The starting design is an antibody Fv, a heavy and a light variable domain, modelled against a DUF4387 domain-containing protein from Bacillaceae.

Target sequence: MKTLKDYAYMLRSKNAGPFNLTFDIIFHNQESYLKVVNSYIISQDKIAELYGCDPEQVQIYEYEKVSSIKISIPRRYPSGDIHDTDVFGAQQHVPLMNLEI

Starting design: VH: DVQLQESGPSLVKPSQTLSLTCSVTGDLVRKNFWSWIRKFPGNRLEYMGYVYNSPRLYYNPSLKSRISITRDTSKNQYYLDLNSVTTEDTATYYCANAPLDYWGQGTLVTVSA VL: DIVLTQSPATLSVTPGNSVSLSCRASQSIEDLLHWYQQKSHESPRLLIKYADELMSGIPSRFRGRGRGTRFRLSINSVETEDFGMYFCQQSAQKPLTFGGGTKLEIK

The two are predicted to dock like this:
């Protein structure tokens, strides 16, 4: 069984301003990129399911020439969750890493 | 299990629009990418395109601006519209999921005067 | 467009014998090649993805191999249920394209 981490050379999350969280996925090569893209598992609905957000607010950008995908989702801001933000900063990409392809 | 079923007219006149419906059960149309494929007489298969939420869609350039693939998530259906058909569009039309591992049974559409 | 050339066009075989079907790509597609079976009056059925990954529920007598431009589908000890059309399909480049098919028929 393969998951997204098996195809990705780099998979990172970062804050994009105060309201968005982004994930950057750089694939090992073009065939890894195409296998993931052509599985159609990376979709607004799947990402929203993984992260508990509105599918319509999920943005997915596919950059074929550089074999990479960028995903943007809205940040969640529960009151008083600074420690959750810090924890998610180190682990925010884990649900995405483990996505079965 | 996902099941797909094509429906629509079996006969269309040249220059008209061919319109087909795919009804999906066992999965939500909203959640996945959905394709149309056709098989011409002589067993030649052509991938026509897929639809998801805009702007995530694809149309085969060979069909240029004649093709439209749309969906209605409330009815759990998606659709093919092929404009300005000619007899060369006579084929068996299949709906399928985008990875092409679930297919409908196919529907023959004949384009004839 | 990537052209997939399948050979032979028709292959006649006695049940119990083994066969090998060929698919050649006009340019390298790595392992992004898939095999389908279509029996008479049925829809296509995905047998093998990514050249050699057998789909769940497909008998182990089916085996795929290849990389680059040359691919083969082998059926060890053909059974009567295996007769029909076989198509290869590539996913390396849009538009996705299919081979012209090989008809496997009883000898």
């Amino acid at each position: 069984m393969k998951t997204l981490k098996d195809y990705a050379y780099m998979l990172r999350s970062k804050n994009a301003g105060p309201f968005n969280l982004t994930f950057d996925i750089i694939f090992h090569n073009q065939e890894s990129y195409l296998k993931v893209v052509n599985s159609y598992i990376i979709s607004q609905d799947k990402i929203a399911e993984l992260y508990g957000c509105d599918p319509e607010q999920v943005q997915i950008y596919e950059y074929e020439k550089v074999s990479s995908i960028k995903i943007s989702i809205p940040r969640r801001y529960p009151s008083g969750d600074i420690h959750d933000t810090d924890v998610f900063g180190a682990q925010q990409h884990v649900p995405l890493m483990n996505l079965e392809i | 299990d996902v099941q797909l079923q094509e429906s629509g007219p079996s006969l269309v006149k040249p220059s008209q629009t061919l319109s087909l419906t795919c009804s999906v059960t066992g999965d939500l149309v909203r959640k996945n990418f959905w394709s149309w494929i056709r098989k011409f007489p002589g067993n030649r298969l052509e991938y026509m395109g897929y639809v998801y939420n805009s702007p995530r869609l694809y149309y085969n350039p060979s069909l240029k601006s004649r093709i439209s693939i749309t969906r209605d998530t409330s009815k759990n259906q998606y659709y093919l519209d092929l404009n300005s058909v000619t007899t060369e569009d006579t084929a068996t039309y299949y709906c399928a999921n985008a990875p092409l591992d679930y297919w409908g049974q196919g529907t023959l559409v004949t384009v004839s005067a | 467009d990537i052209v997939l050339t399948q050979s032979p066009a028709t292959l006649s075989v006695t049940p119990g014998n083994s066969v090998s079907l060929s698919c050649r790509a006009s340019q390298s597609i790595e392992d992004l090649l898939h095999w389908y079976q279509q029996k008479s009056h049925e829809s296509p059925r995905l047998l093998i993805k990514y050249a050699d990954e057998l789909m769940s529920g497909i008998p182990s007598r089916f085996r795929g191999r290849g990389r680059g431009t040359r691919f083969r589908l082998s059926i060890n000890s053909v059974e009567t249920e295996d007769f029909g059309m076989y198509f290869c399909q590539q996913s390396a480049q849009k538009p996705l394209t299919f081979g012209g098919g090989t008809k496997l028929e009883i000898k």

Every structure here is computed, and each change in binding is a prediction rather than a measurement. Residues are numbered sequentially along each chain, not by an antibody scheme.

The heavy chain surrounds the target's loop residue Tyr40 with Phe33, Tyr50, Ala98 and Pro99. Heavy Tyr52 lies along target Ser43 and Gln44, while heavy Arg30 and Arg56 form salt bridges with target Asp45 and Glu62. The light chain faces a target helix carrying Glu31, Leu34, Lys35 and Asn38. There, light Arg67 pairs with Glu31, light Asp31 pairs with Lys35, and the backbone of light Ser91 hydrogen-bonds to Asn38. This design is the current lead.

Heavy R30I/F33L is far inferior by the score. In CDR-H1, isoleucine cannot reproduce Arg30's salt bridge to target Asp45, and leucine lacks the flat ring that Phe33 lays against target Tyr40 and Ser43. The variant cannot be placed reliably, and either loss could be responsible.

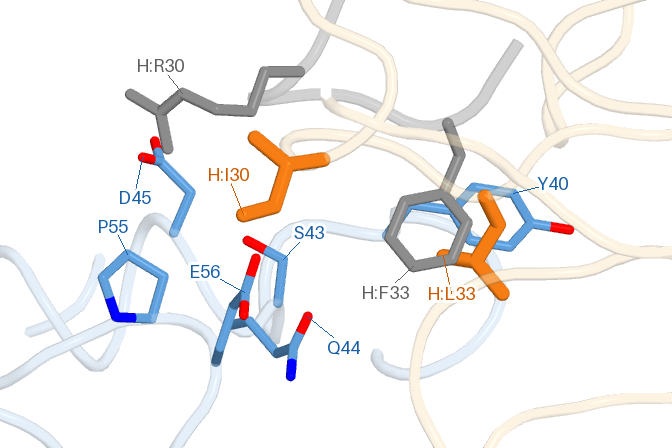
Heavy R30I/F33L near target Tyr40, Ser43 and Asp45, with old side chains in gray, new ones in orange and target residues in blue. These views use one predicted model apiece and draw its polar contacts as dashes; some don't hold up in repeat predictions, and the text doesn't count them.

Heavy Y52A is predicted to be very harmful. Tyr52, in CDR-H2, rests against target Ser43 and Gln44 and hydrogen-bonds to the backbone of Gln44 and Asp45, as well as to the Asp45 side chain. A methyl group offers neither that surface nor those bonds, which probably explains why no dependable binding mode emerges.

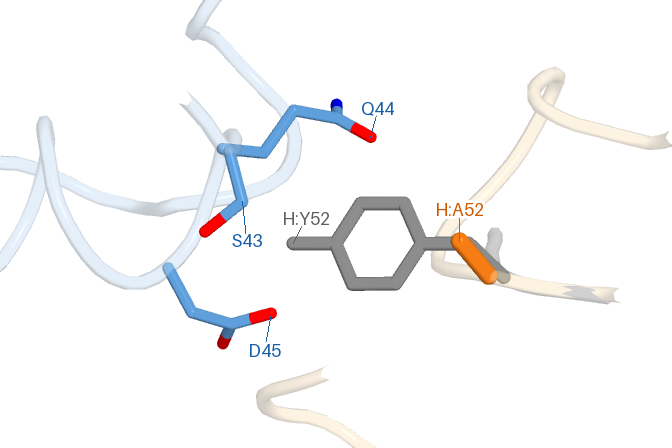
Heavy Y52A laid onto the earlier pose, with target Ser43, Gln44 and Asp45.

With heavy F33L/A98G, the design falls far below the current lead by the score. Phe33 and CDR-H3 residue Ala98 both touch target Tyr40, so the substitutions remove a ring and a methyl group from around the same side chain. Glycine may also loosen the loop. The pose is uncertain, and the two effects cannot be separated.

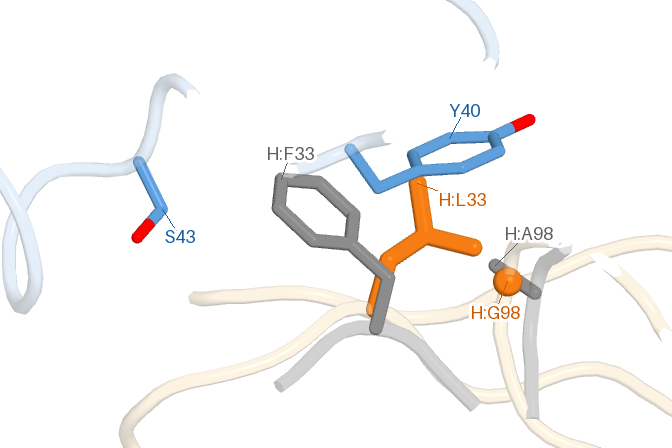
Heavy F33L/A98G beside target Tyr40 and Ser43, superposed on the earlier pose.

Combining heavy F33W with light E30R is predicted to do serious harm. Light Glu30, in CDR-L1, sits near the like charge of target Glu31, so arginine looks complementary, although light Arg67 already pairs with that glutamate. Tryptophan keeps heavy position 33 aromatic but may be too large beside target Tyr40. Without a trustworthy pose, neither substitution can be singled out.

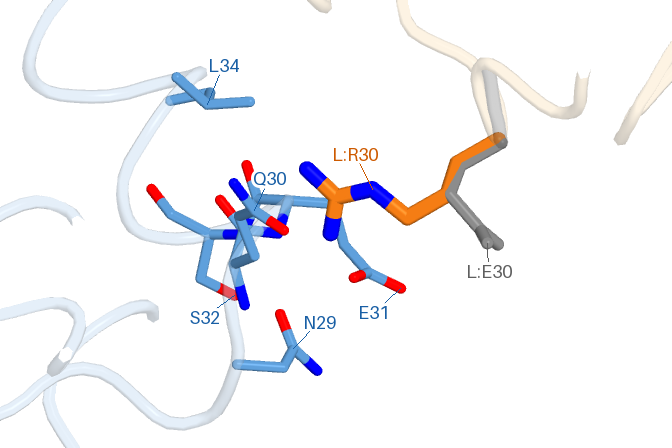
Light E30R on the earlier pose, near target Gln30, Glu31 and Leu34.

Heavy Y50I with light L32W is also much inferior by the score, and its placement is unresolved. Heavy Tyr50, in CDR-H2, loses the ring that meets target Tyr40. Light Leu32, in CDR-L1, fits against target Leu34 and Lys35, where a bulky indole may not find room. Both halves of the interface change at once.

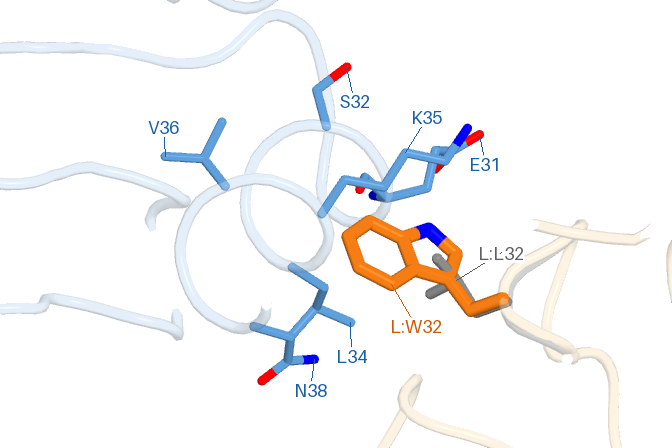
Light L32W overlaid on the earlier pose, among target Glu31, Leu34, Lys35 and Asn38.

Light L32Y alone is predicted to be strongly harmful. Leucine's compact nonpolar side chain suits target Leu34 and the hydrocarbon stem of Lys35. The tyrosine variant has no convincing docked arrangement, so crowding is only an inference, but it would fit the tryptophan design too.

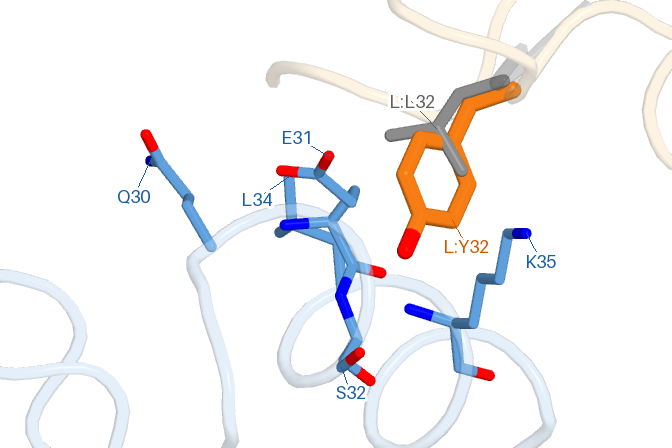
Light L32Y in the frame of the earlier pose, with target Glu31, Leu34 and Lys35.

By the score, heavy K31N/Y50L is inferior to the current lead. Lys31, in CDR-H1, leans on target Asp45, and asparagine is shorter and uncharged. Leucine again takes away the ring of heavy Tyr50 beside target Tyr40. The pose is in doubt, and although both designs lacking that ring lose ground, each carries a second substitution.

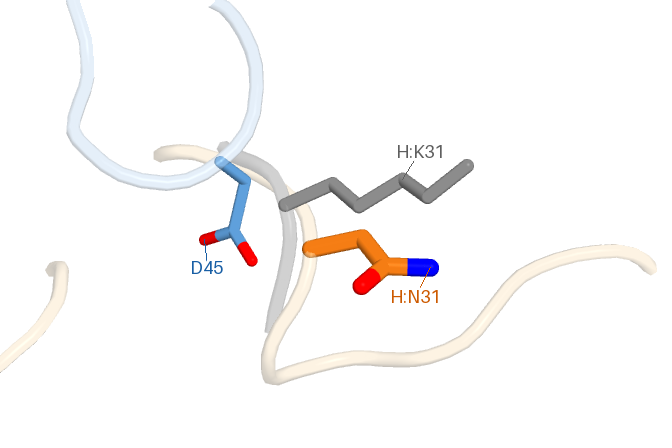
Heavy K31N next to target Asp45.

Light D31Y is predicted to be harmful. The CDR-L1 aspartate forms a salt bridge with target Lys35, whereas tyrosine simply lies against the lysine, and light Glu53 takes over the charge pairing. Since Lys35 still has a partner, the cost may come from fitting a large ring into this polar spot.

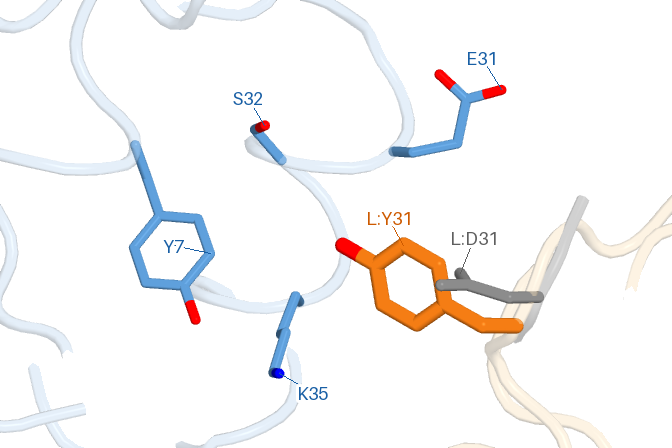
Light D31Y with target Glu31 and Lys35.

For heavy F33I, the score marks the design as far inferior. This substitution isolates the residue that covers target Tyr40 and Ser43. Isoleucine is still hydrophobic, yet the complex no longer settles into a reliable pose, suggesting that the shape of the flat ring matters.

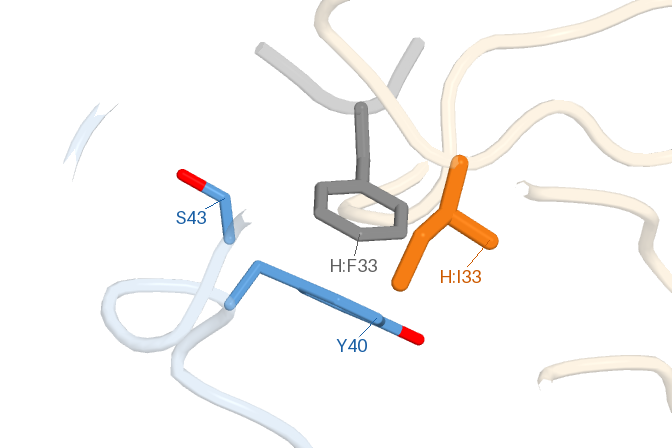
Heavy F33I beside target Tyr40 and Ser43.

Heavy D101E with light A92Y is superior by the score and becomes the current lead. In CDR-L3, Ala92 only grazes target Leu34, while tyrosine rests against it and hydrogen-bonds to target Gln30. A ring with a polar tip suits this pairing of nonpolar and polar neighbors. Heavy position 101, in CDR-H3, makes no lasting target contact with either acid. The contacts point to the tyrosine, though it is not tested alone, and both substitutions carry forward.

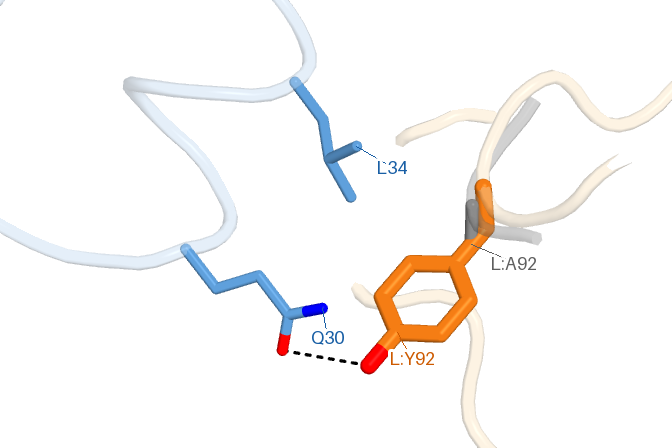
Light A92Y with target Gln30 and Leu34.

On this new background, light L32I/Y92D is predicted to be severely harmful. Aspartate gives up the ring on target Leu34 and probably the reach to Gln30, leaving a charge beside a nonpolar residue. Isoleucine moves the branch point of Leu32, which also contacts Leu34. Both of these neighbors of the target leucine are disturbed together, and the model cannot place the variant with confidence.

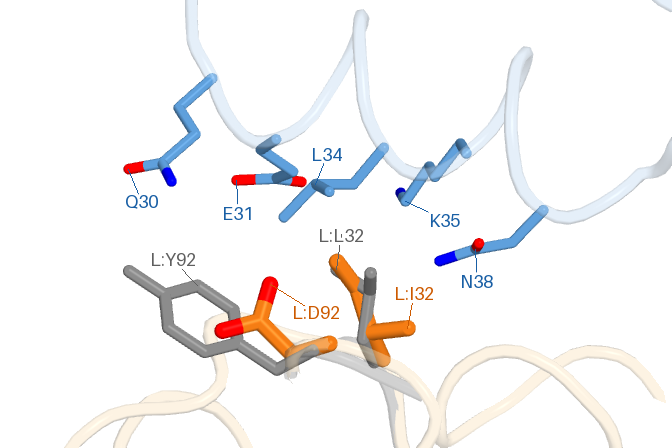
Light L32I/Y92D mapped onto the earlier pose, with target Gln30, Leu34 and Lys35.

Heavy P55R is predicted to be helpful, and the current lead now includes it. Neither proline nor arginine at this CDR-H2 position touches the target consistently, so the contacts do not explain the gain. Altered loop flexibility or added positive charge is possible, but neither is demonstrated.

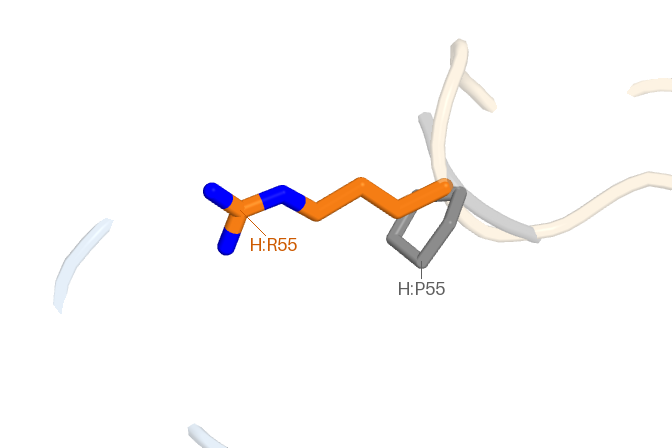
Heavy P55R, with no target residue close enough to be drawn.

Heavy A98S leaves the design far inferior by the score. Serine still touches target Tyr40, as alanine does, so no lost contact accounts for the size of the drop. A plausible reading is that a hydroxyl is costly in a snug, nonpolar space that a methyl group fills well.

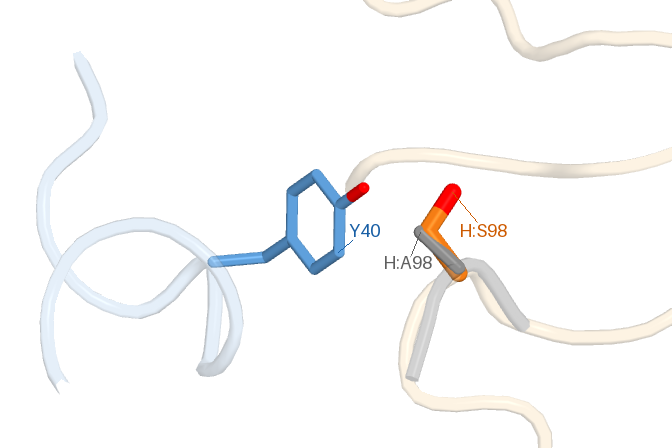
Heavy A98S against target Tyr40.

Heavy F33L, now on its own, is predicted to be very harmful. With the ring over target Tyr40 and Ser43 gone, the pose is again indeterminate. Leucine could therefore account for the two earlier losses in which it appears, leaving the effects of heavy R30I and A98G unknown.

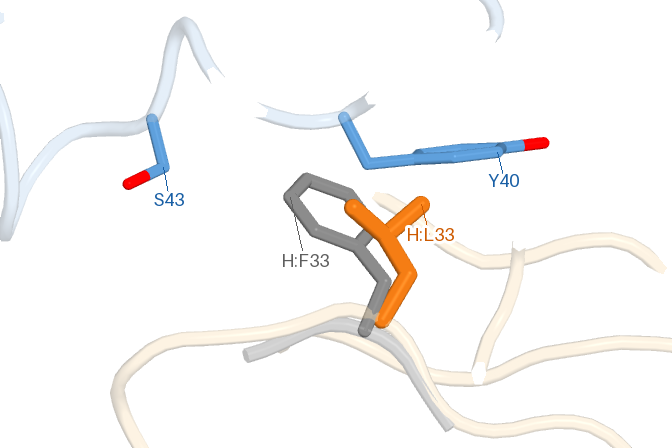
Heavy F33L placed on the earlier pose, with target Tyr40 and Ser43.

The design carrying light Y50L is inferior by the score. Tyr50, in CDR-L2, lies along target Lys35 and hydrogen-bonds to its backbone. Leucine preserves the side-by-side contact but has no group to make that bond, which is the likely cost.

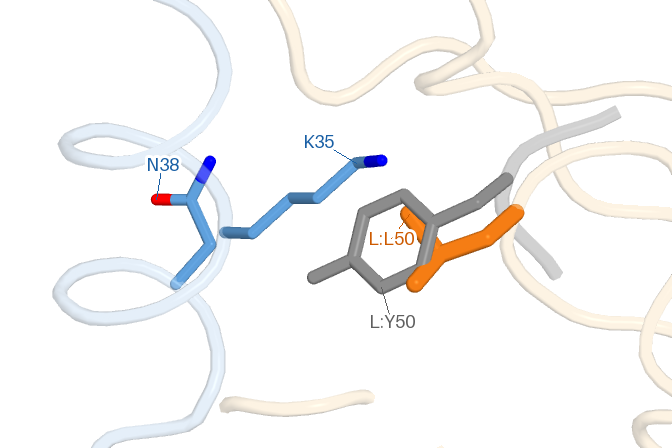
Light Y50L near target Lys35 and Asn38.

Light D31S is superior by the score and is adopted into the current lead. In the preceding lead, Asp31 pairs with target Lys35 but also sits close to the negative charge of target Glu31. Neutral serine hydrogen-bonds to both. Light Leu32 also gains contact with Glu31, and heavy Arg56 replaces heavy Asn53 as a hydrogen-bond partner of target Gln44. Read alongside the tyrosine result, this suggests that a small polar residue between opposite charges is worth more than the salt bridge.

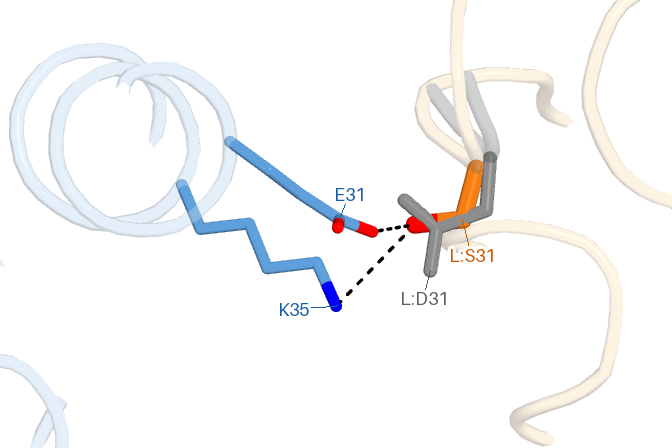
Light D31S with target Glu31 and Lys35.

Light E30S is predicted to be harmless but brings no clear gain, so Glu30 stays. Despite their like charges, Glu30 rests against target Glu31 and hydrogen-bonds to its backbone. Serine removes the repulsion, keeps the contact and bonds to the Glu31 side chain instead. The exchange appears roughly even.

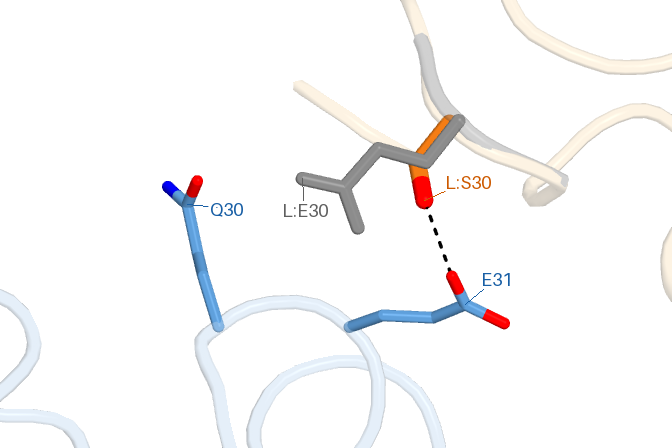
Light E30S beside target Gln30 and Glu31.

Heavy F33Q is predicted to be harmful. Glutamine keeps contact with target Tyr40 but loses Ser43, and the hydrogen bond to target Gln44 passes from heavy Arg56 back to heavy Asn53. The drop is milder than with leucine or isoleucine, perhaps because a planar amide partly imitates a ring, but phenylalanine remains preferred.

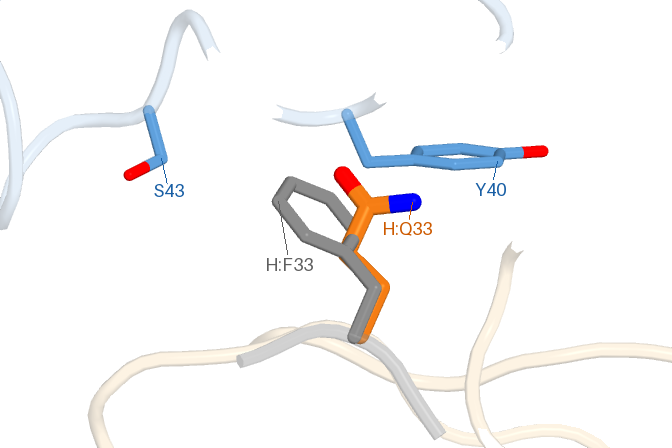
Heavy F33Q with target Tyr40 and Ser43.

The best design overall carries heavy P55R/D101E and light D31S/A92Y. It is far superior to the starting design by the score, and its interface is predicted with confidence.

Final design: VH: DVQLQESGPSLVKPSQTLSLTCSVTGDLVRKNFWSWIRKFPGNRLEYMGYVYNSRRLYYNPSLKSRISITRDTSKNQYYLDLNSVTTEDTATYYCANAPLEYWGQGTLVTVSA VL: DIVLTQSPATLSVTPGNSVSLSCRASQSIESLLHWYQQKSHESPRLLIKYADELMSGIPSRFRGRGRGTRFRLSINSVETEDFGMYFCQQSYQKPLTFGGGTKLEIK

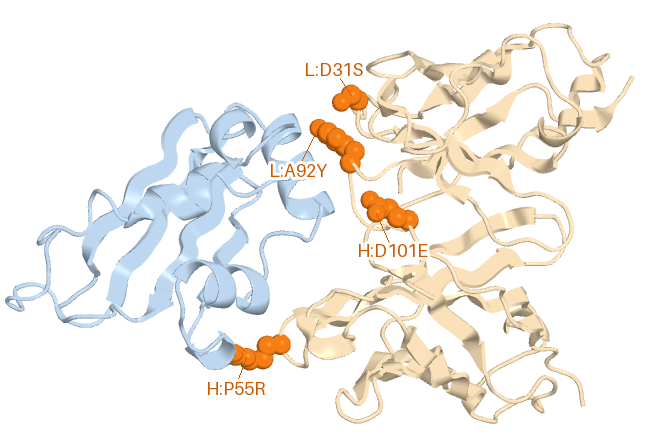
The whole final complex, with the target in pale blue, the binder in pale orange and side chains that differ from the start as orange spheres.

Around target Tyr40, the predictions favor phenylalanine at heavy 33, alanine at heavy 98 and, less certainly, tyrosine at heavy 50. Heavy Tyr52 supplies both a ring and hydrogen bonds along target Ser43 to Asp45. Heavy Arg30, heavy Arg56 and light Arg67 meet the target's acids, though none is tested alone. Heavy Arg55 is favored without an evident contact.

Along the target's Gln30 to Asn38 helix, the predictions favor a small, neutral hydrogen-bonding residue at light 31, leucine at light 32, and tyrosine at light 50 to reach the Lys35 backbone. Tyrosine at light 92, spanning Gln30 and Leu34, is probably beneficial, and light 30 accepts glutamate or serine. They argue against losing the rings at heavy 33, heavy 52 or light 50, adding a hydroxyl at heavy 98, and putting bulky aromatics at light 31 or 32.